The starting design is a nanobody of 119 residues, set against an SprT-like protein from an uncultured Caudovirales phage. It does not settle into any one convincing position on the target, so none of its contacts can be relied on.

Target: MRIRIANRTWSLDFVKASEMQSRANWGECDLPTARKPMMTVRRSLAPKAMLNVTVHEMLHACRPELSEEAVKDTADIIATALYKLGARITPPTV

Starting nanobody: QVQLVESGGGLVQAGGSLRLSCAASGYTISNSVMGWYRQAPGKERELVAGIDTSDGPPYYADSVKGRFTISRDNAKNTVYLQMNSLKPEDTAVYYCAAGKGSRIDFPYWGQGTQVTVSS

Structure prediction before any mutation:
């Protein structure tokens, strides 16, 4: 899907592990100055993990200056709260 | 085994310049995102500059735009941070970081180099 962040059009895609730049990664985020900036999330994640990873990568896209520790702590809080409120990620069918 | 070794830190007066270097071994920088982070005493580590494999411009934090320049020399497998018009607020330990591929999640870090800017 496409999403506007800081006057740039980003892609947010849900992909197989083999389509990640690293097969160990659950999520990946480009620098916001990339030509075609994208966030990728592994499609095979459990629902709570998928929500957490999606928030995590969106934080990198929105606030690239934050440390990995700050992003993780913030995403853990936001995703846990949203999950308890019933929020779920439904990846687009391909 | 990936190693990142920073150099070029030191003491400099406000308005001065420094060039930091990050030499990589066990890792080819031309295919990955490289970043410079800094951590001032009592503050969280922050990304100040990033360079990726795309043709897009480098990333700079607002606090350093126009003053700092990130570059890479693929032949020397080295990333640089040119720091001009230095301010006391730039005083920090500066870390080189390397990602896997073109992402900003950085598993590889140097040990850091101290930059101190006196008024």
């Amino acid at each position: 899907m496409r999403i506007r962040i800081a006057n740039r059009t980003w892609s947010l895609d849900f992909v197989k592990a083999s389509e990640m730049q690293s097969r160990a990664n659950w999520g990946e985020c480009d620098l916001p100055t990339a030509r075609k900036p994208m966030m990728t999330v592994r499609r095979s994640l459990a629902p709570k993990a998928m929500l957490n990873v999606t928030v995590h990568e969106m934080l990198h896209a929105c606030r690239p200056e934050l440390s990995e520790e700050a992003v993780k702590d913030t995403a853990d809080i936001i995703a846990t709260a949203l999950y308890k409120l019933g929020a779920r990620i439904t990846p687009p069918t391909v | 085994q990936v190693q990142l070794v920073e150099s070029g830190g030191g003491l400099v007066q406000a308005g001065g310049s420094l060039r930091l270097s990050c030499a990589a071994s066990g890792y080819t920088i031309s295919n990955s995102v490289m970043g410079w982070y800094r951590q001032a005493p009592g503050k969280e580590r922050e990304l100040v500059a990033g360079i990726d494999t795309s043709d897009g411009p480098p990333y700079y934090a607002d606090s350093v735009k126009g003053r700092f320049t990130i570059s890479r020399d693929n032949a020397k497998n080295t990333v640089y941070l040119q720091m001009n018009s230095l301010k006391p607020e730039d005083t920090a330990v500066y870390y080189c970081a390397a990602g896997k591929g073109s992402r900003i999640d950085f598993p590889y870090w140097g040990q850091g180099t101290q930059v101190t800017v006196s008024s």

The structures and binding changes described here are all computed, and none has been measured at the bench. Residues are numbered sequentially along each chain, not by an antibody scheme. Mutations are always in the nanobody, and each mutant is built on the parent, the best design up to that point.

We begin in CDR2 with G50Q and D52H, which give a glycine a polar side chain and replace an acid with an imidazole. The sequence containing them is predicted to bind more loosely than the parent. Its placement is still uncertain, so no contact explains the loss.

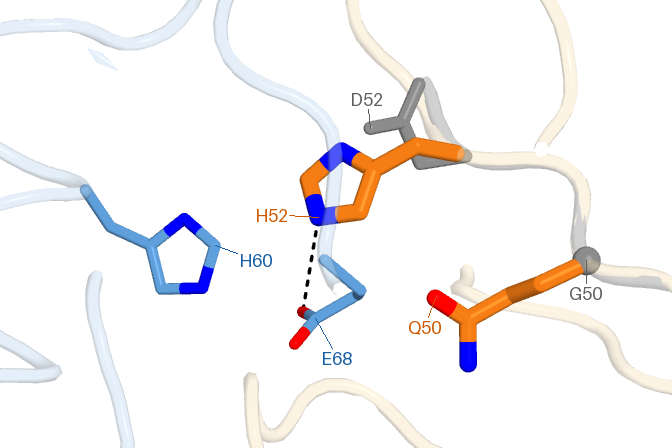
G50Q and D52H near target H60 and E68, with the parent laid onto the mutant's pose, old side chains gray, new ones orange and target residues blue. Here and below, any dashes link polar atoms that lie close in one sampled model; the text counts only contacts that most of the models share.

G50W puts an indole at the same glycine, while K100S removes a positive charge from CDR3. Against the target, this mutant is predicted to perform worse than the parent, again without a dependable pose. Position 50 may have little room for a side chain, though neither substitution there is tested alone.

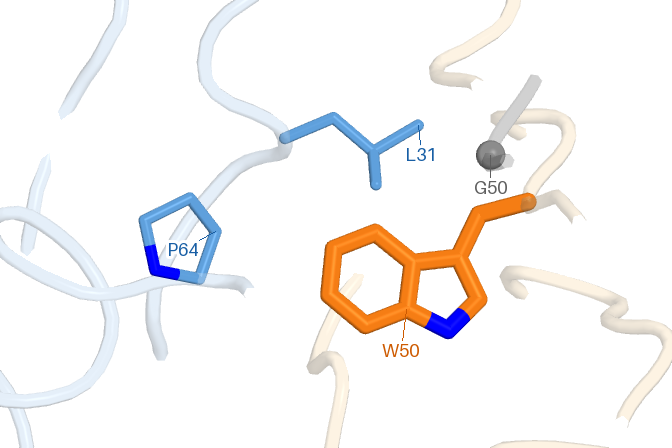
G50W with target L31 and P64.

D55E lengthens a CDR2 acid by one methylene. The mutant is expected to bind about as strongly as the parent. The change is tolerated but does not settle the pose, and the parent stays.

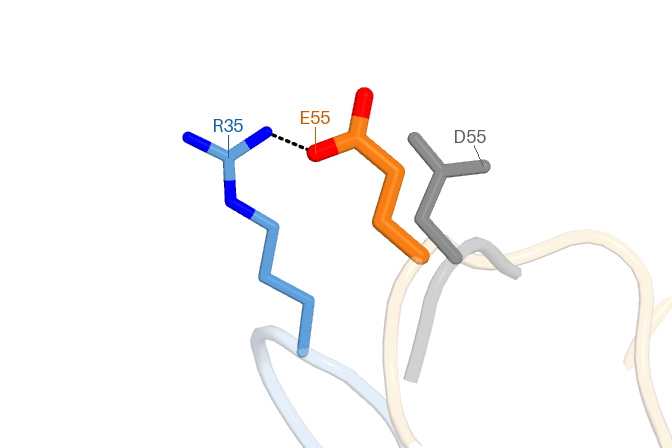
D55E with target R35.

S102G and I104A trim two neighboring CDR3 side chains. The sequence containing them binds more loosely in the prediction. With no reliable placement, I can only suggest that a floppier, less hydrophobic loop has less to offer the target.

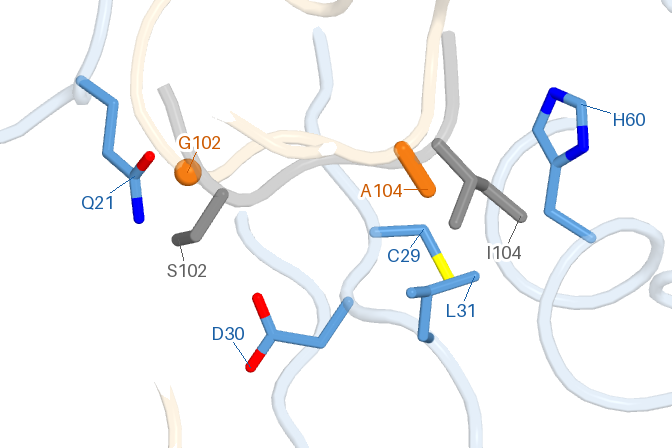
S102G and I104A with target Q21, C29, D30, L31 and H60.

Y59S exchanges a CDR2 aromatic ring for a small hydroxyl side chain. Its computed performance is worse than the parent's. The pose remains unresolved, but the ring may supply useful packing surface.

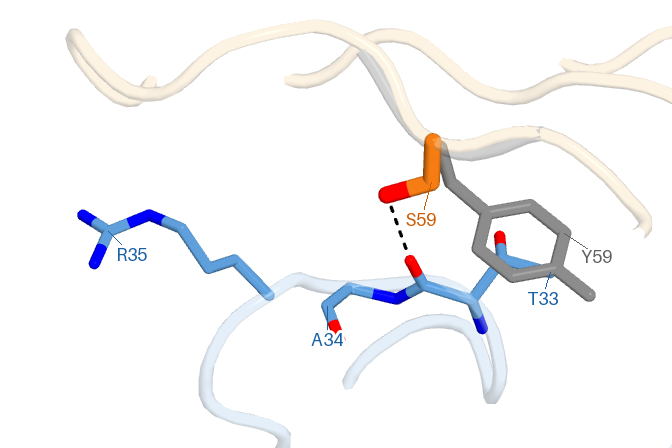
Y59S near target T33, A34 and R35, with the parent laid onto the mutant's pose.

S102Y adds a ring to CDR3. This mutant is predicted to bind less strongly than the parent, and it has no trustworthy contacts to tell us why.

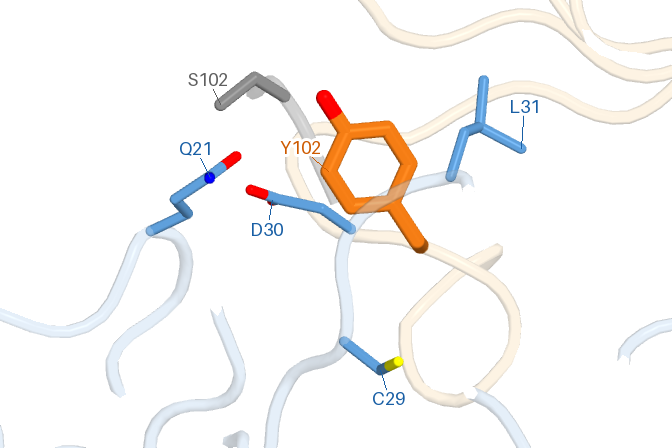
S102Y near target Q21, C29, D30 and L31, with the parent laid onto the mutant's pose.

I104M and D105N, both in CDR3, replace a branched hydrophobe with a flexible one and neutralize the adjacent acid. The sequence containing them is predicted to bind more tightly, and becomes the parent. We now have a credible pose: M104 lies against target C29, D30, L31, H60 and P64, while N105 only grazes N25. Methionine may mold itself to that patch, and losing a negative charge could help near an acidic surface, but the two effects cannot be separated.

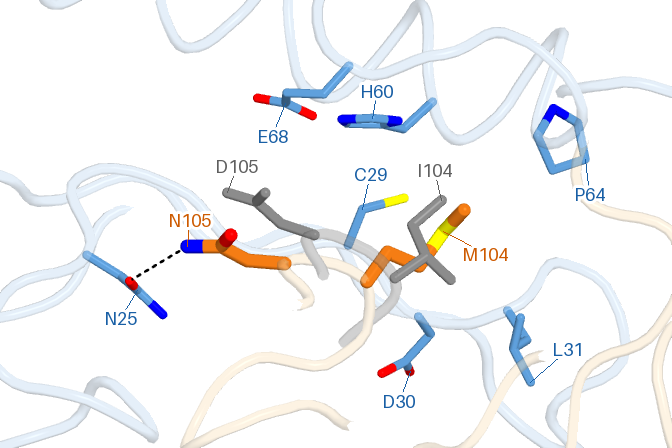
I104M and D105N with target N25, C29, D30, L31, H60 and P64.

P57D and R103K alter both loops. In CDR2, P57 rests on target T33 and hydrogen-bonds to it through the backbone; in CDR3, R103 packs against target Q21 and forms a salt bridge with D30. The mutant is predicted to perform far worse than the parent, and the pose dissolves. An acid may be unwelcome at 57, or lysine may not reproduce the arginine's contacts.

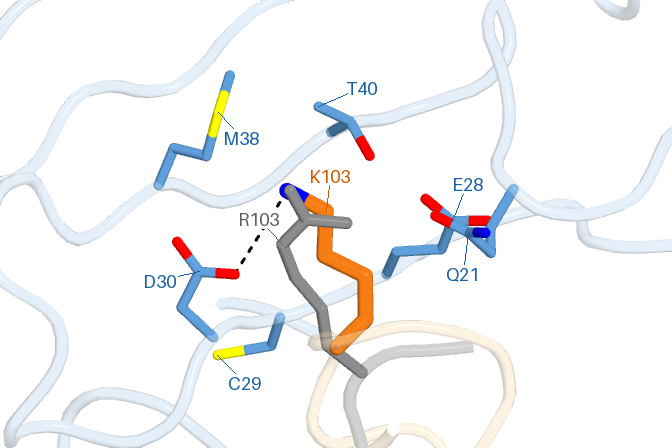
R103K with target Q21, E28, C29 and D30.

P57L changes the same proline beside target T33, together with K100H at a position with no steady target contact. Predicted binding is far weaker than the parent's, and the placement becomes unreliable. Leucine could crowd T33, although the histidine could equally disturb CDR3.

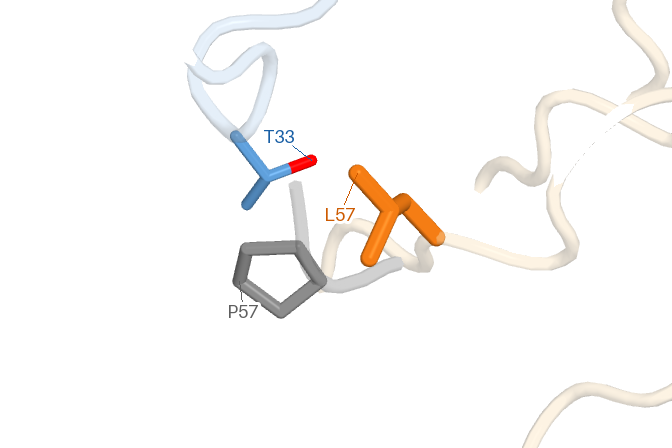
P57L with target T33.

P57R comes paired with G101E, at a CDR3 glycine that just brushes target Q21. The sequence containing them is expected to bind far more loosely, with no settled pose. Both add long, charged side chains close to the target, and either might be hard to accommodate.

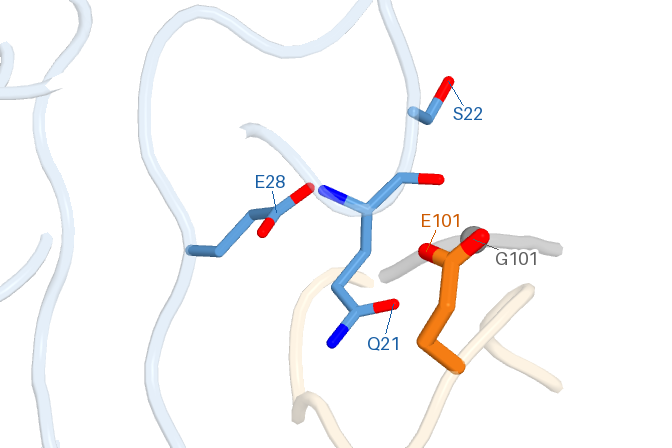
G101E with target Q21, S22 and E28.

Y59I and G101L introduce two aliphatic side chains. Y59 packs against target P32, T33 and P64 and has a backbone-mediated hydrogen bond to T33, whereas G101 has only its glancing contact with Q21. The mutant performs far worse in the prediction and loses its defined position. Giving up the flat ring and filling in the glycine are both plausible causes.

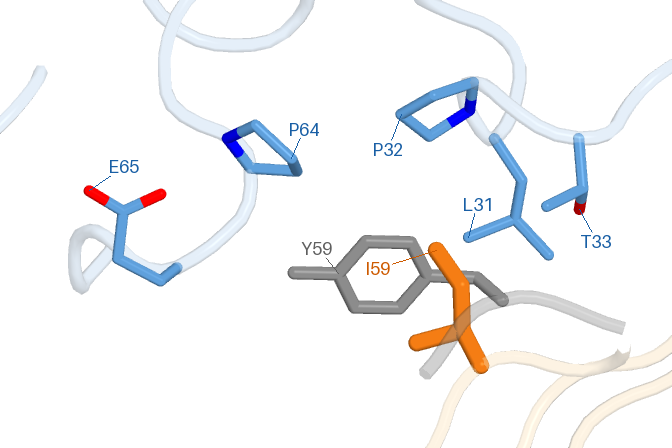
Y59I with target L31, P32, T33, P64 and E65.

D55E returns, now with S102Q. D55 lies against target R35 with a hydrogen bond involving the backbone, and S102 hardly reaches target Q21. This mutant is predicted to bind more strongly and takes over as parent. E55 forms a salt bridge with R35, and Q102 and R103 each gain a backbone-mediated hydrogen bond to Q21, though Y59 stops packing on T33. Extra reach probably suits both sites. D55E alone was neutral, but in a parent without a settled pose, so the credit stays with the pair.

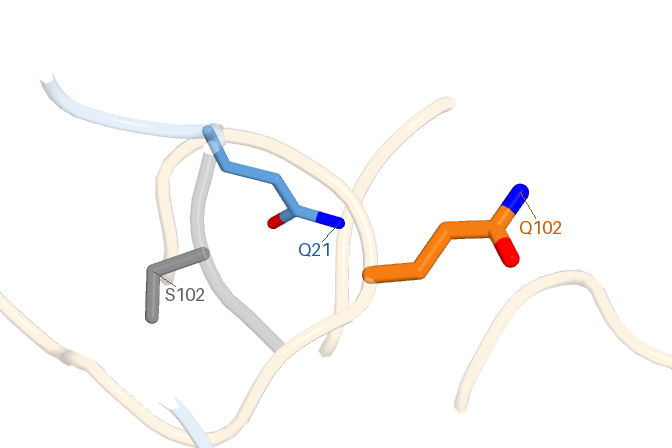
S102Q near target Q21, with the parent laid onto the mutant's pose.

V33A, S54G and R103Y touch all three CDRs. V33 in CDR1 packs against target L31, and S54 skims A34 and R35. R103 lies along target Q21, E28, C29 and D30, hydrogen-bonding to Q21 and pairing with both acids. The sequence containing these mutations is predicted to bind far more loosely, and no reliable pose survives. Lost packing, a looser CDR2 and lost salt bridges are all candidates.

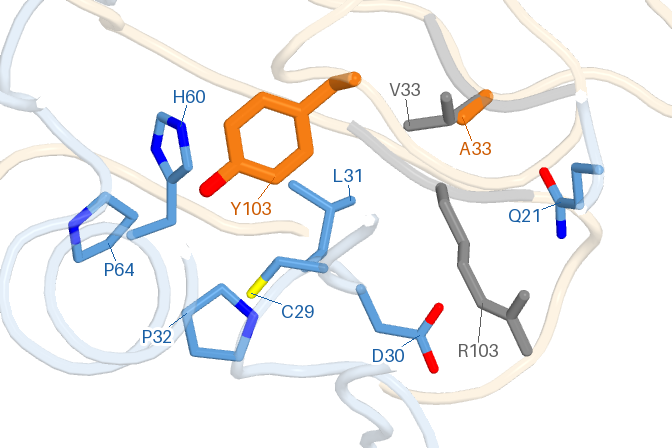
V33A and R103Y near target Q21, C29, D30, L31 and P32, with the mutant laid onto the parent's pose.

R103Y appears again with P57S and G99S. R103 has the same salt bridges to target E28 and D30, P57 sits on T33, and G99 has no steady contact. The mutant is predicted to perform better and becomes the parent. Y103 packs against Q21 and E28, S57 adds a main-chain-to-main-chain hydrogen bond with T33, and S99 stays clear of the target. Y59 picks up target L31 as V33 lets go of it.

Serine has the backbone NH that proline lacks, and is smaller than the other replacements tried at 57, which may explain its fit. The salt bridges at 103 appear dispensable, so the preceding loss more likely involves V33A or S54G.

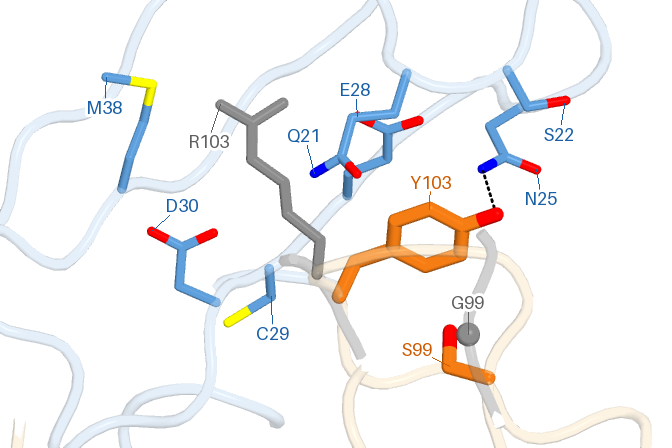
R103Y and G99S with target Q21, S22, N25, E28, C29 and D30.

Y103K puts a positive charge where the tyrosine lies against target Q21 and E28. The mutant is predicted to bind less strongly than the parent. Yet K103 keeps those neighbors, adds C29 and D30, and forms a salt bridge with D30. A flexible, exposed ion pair pays a price in desolvation, and may be worth less here than a rigid ring.

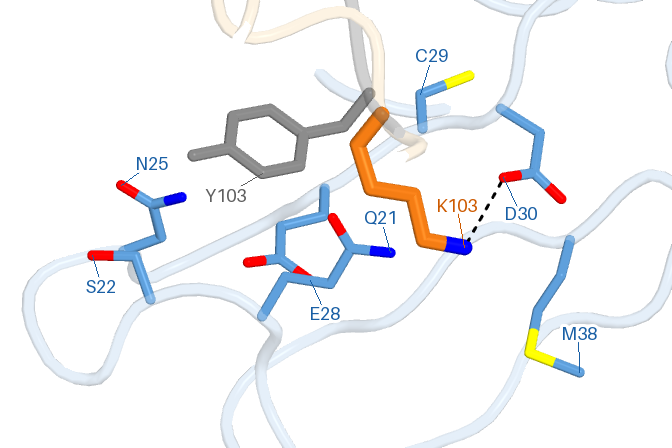
Y103K with target Q21, E28, C29 and D30.

Y59W enlarges the ring that packs against target L31 and P64 and hydrogen-bonds to T33. The sequence containing it is predicted to bind more tightly and is carried forward. W59 spreads over L31, P32, T33, P64 and E65, bridging two target loops. V33 regains L31, while D52 loses it and S57 gives up its main-chain pairing with T33. Broader packing seems to outweigh the lost hydrogen bonds, consistent with the poorer predictions for mutants carrying serine or isoleucine here.

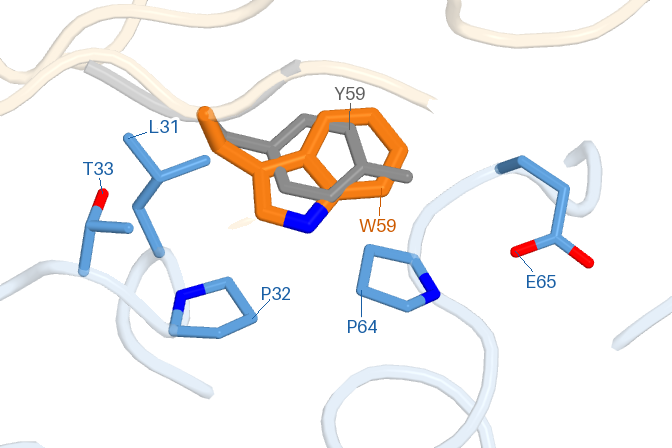
Y59W with target L31, P32, T33, P64 and E65.

G101S adds a small side chain to the glycine that brushes target Q21. Its predicted performance is far worse than the parent's. S101 touches Q21 just as lightly, so the contacts offer no explanation. Since the glutamate and leucine mutants also fared badly, I suspect the loop needs a backbone conformation that glycine adopts most easily.

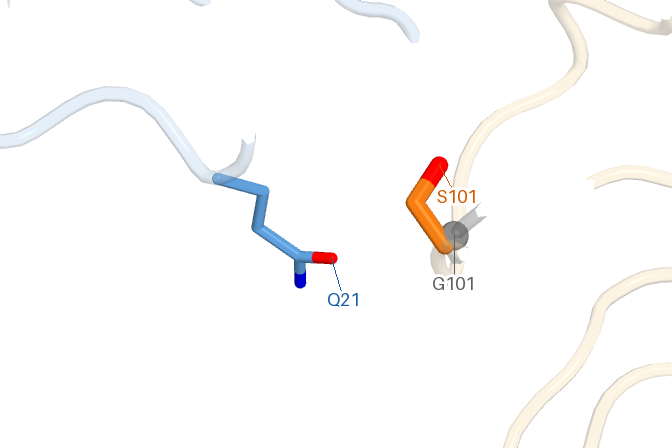
G101S with target Q21.

S32N changes a CDR1 residue with no steady target contact, and P58A replaces a CDR2 proline whose backbone hydrogen-bonds to target T33. The mutant is expected to bind far less strongly. A58 keeps that bond and N32 makes no steady contact, but V33 loses target L31. That seems little for so large a drop; CDR2 may miss the proline's rigidity, or the asparagine may shift CDR1.

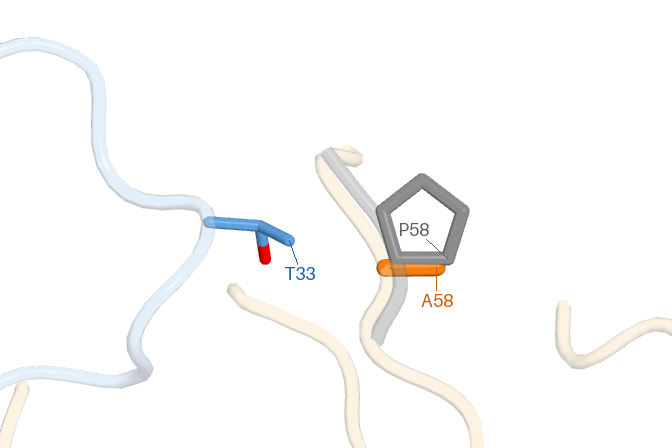
P58A with target T33.

The best design is therefore the Y59W mutant, which carries D55E, P57S, Y59W, G99S, S102Q, Y103 in place of R103, I104M and D105N. It has a well-defined modelled interface and is predicted to bind far better than the start.

Final nanobody: QVQLVESGGGLVQAGGSLRLSCAASGYTISNSVMGWYRQAPGKERELVAGIDTSEGSPWYADSVKGRFTISRDNAKNTVYLQMNSLKPEDTAVYYCAASKGQYMNFPYWGQGTQVTVSS

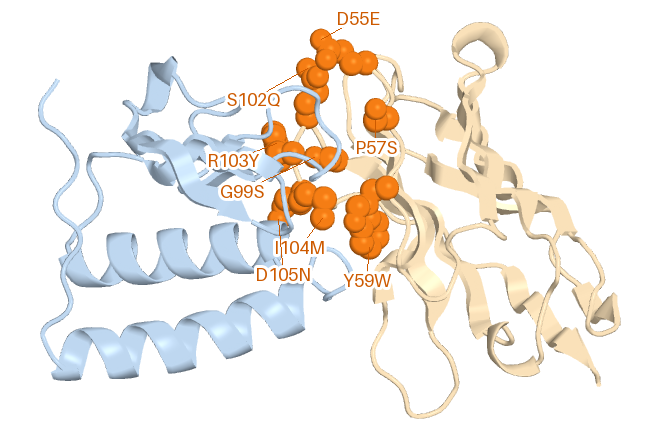
The final complex, with the target pale blue, the nanobody pale orange and side chains that differ from the start as orange spheres.

For this target, the predictions favor hydrophobic packing around its L31 and P64. On the nanobody, that means a broad aromatic at 59, best as tryptophan, and a flexible hydrophobe such as methionine at 104, whose main chain also bonds to that of target C29. V33 adds packing on L31, and framework L47 lies against P64 and E65, with a main-chain hydrogen bond to E65.

Around this core, they favor a glutamate at 55 to reach target R35, a small serine at 57 beside P58 to hydrogen-bond with T33, a glutamine at 102 next to Q21, and a tyrosine at 103 against Q21 and E28. Most of these arrived with other mutations, so their individual worth is uncertain.

The clearest things to avoid, as computed, are a side chain at 101, loss of the ring at 59, and lysine in place of tyrosine at 103, despite the nearby acids. On weaker evidence from combined mutations, the predictions also discourage bulk at 50, large or charged residues at 57, and trimming V33 or P58.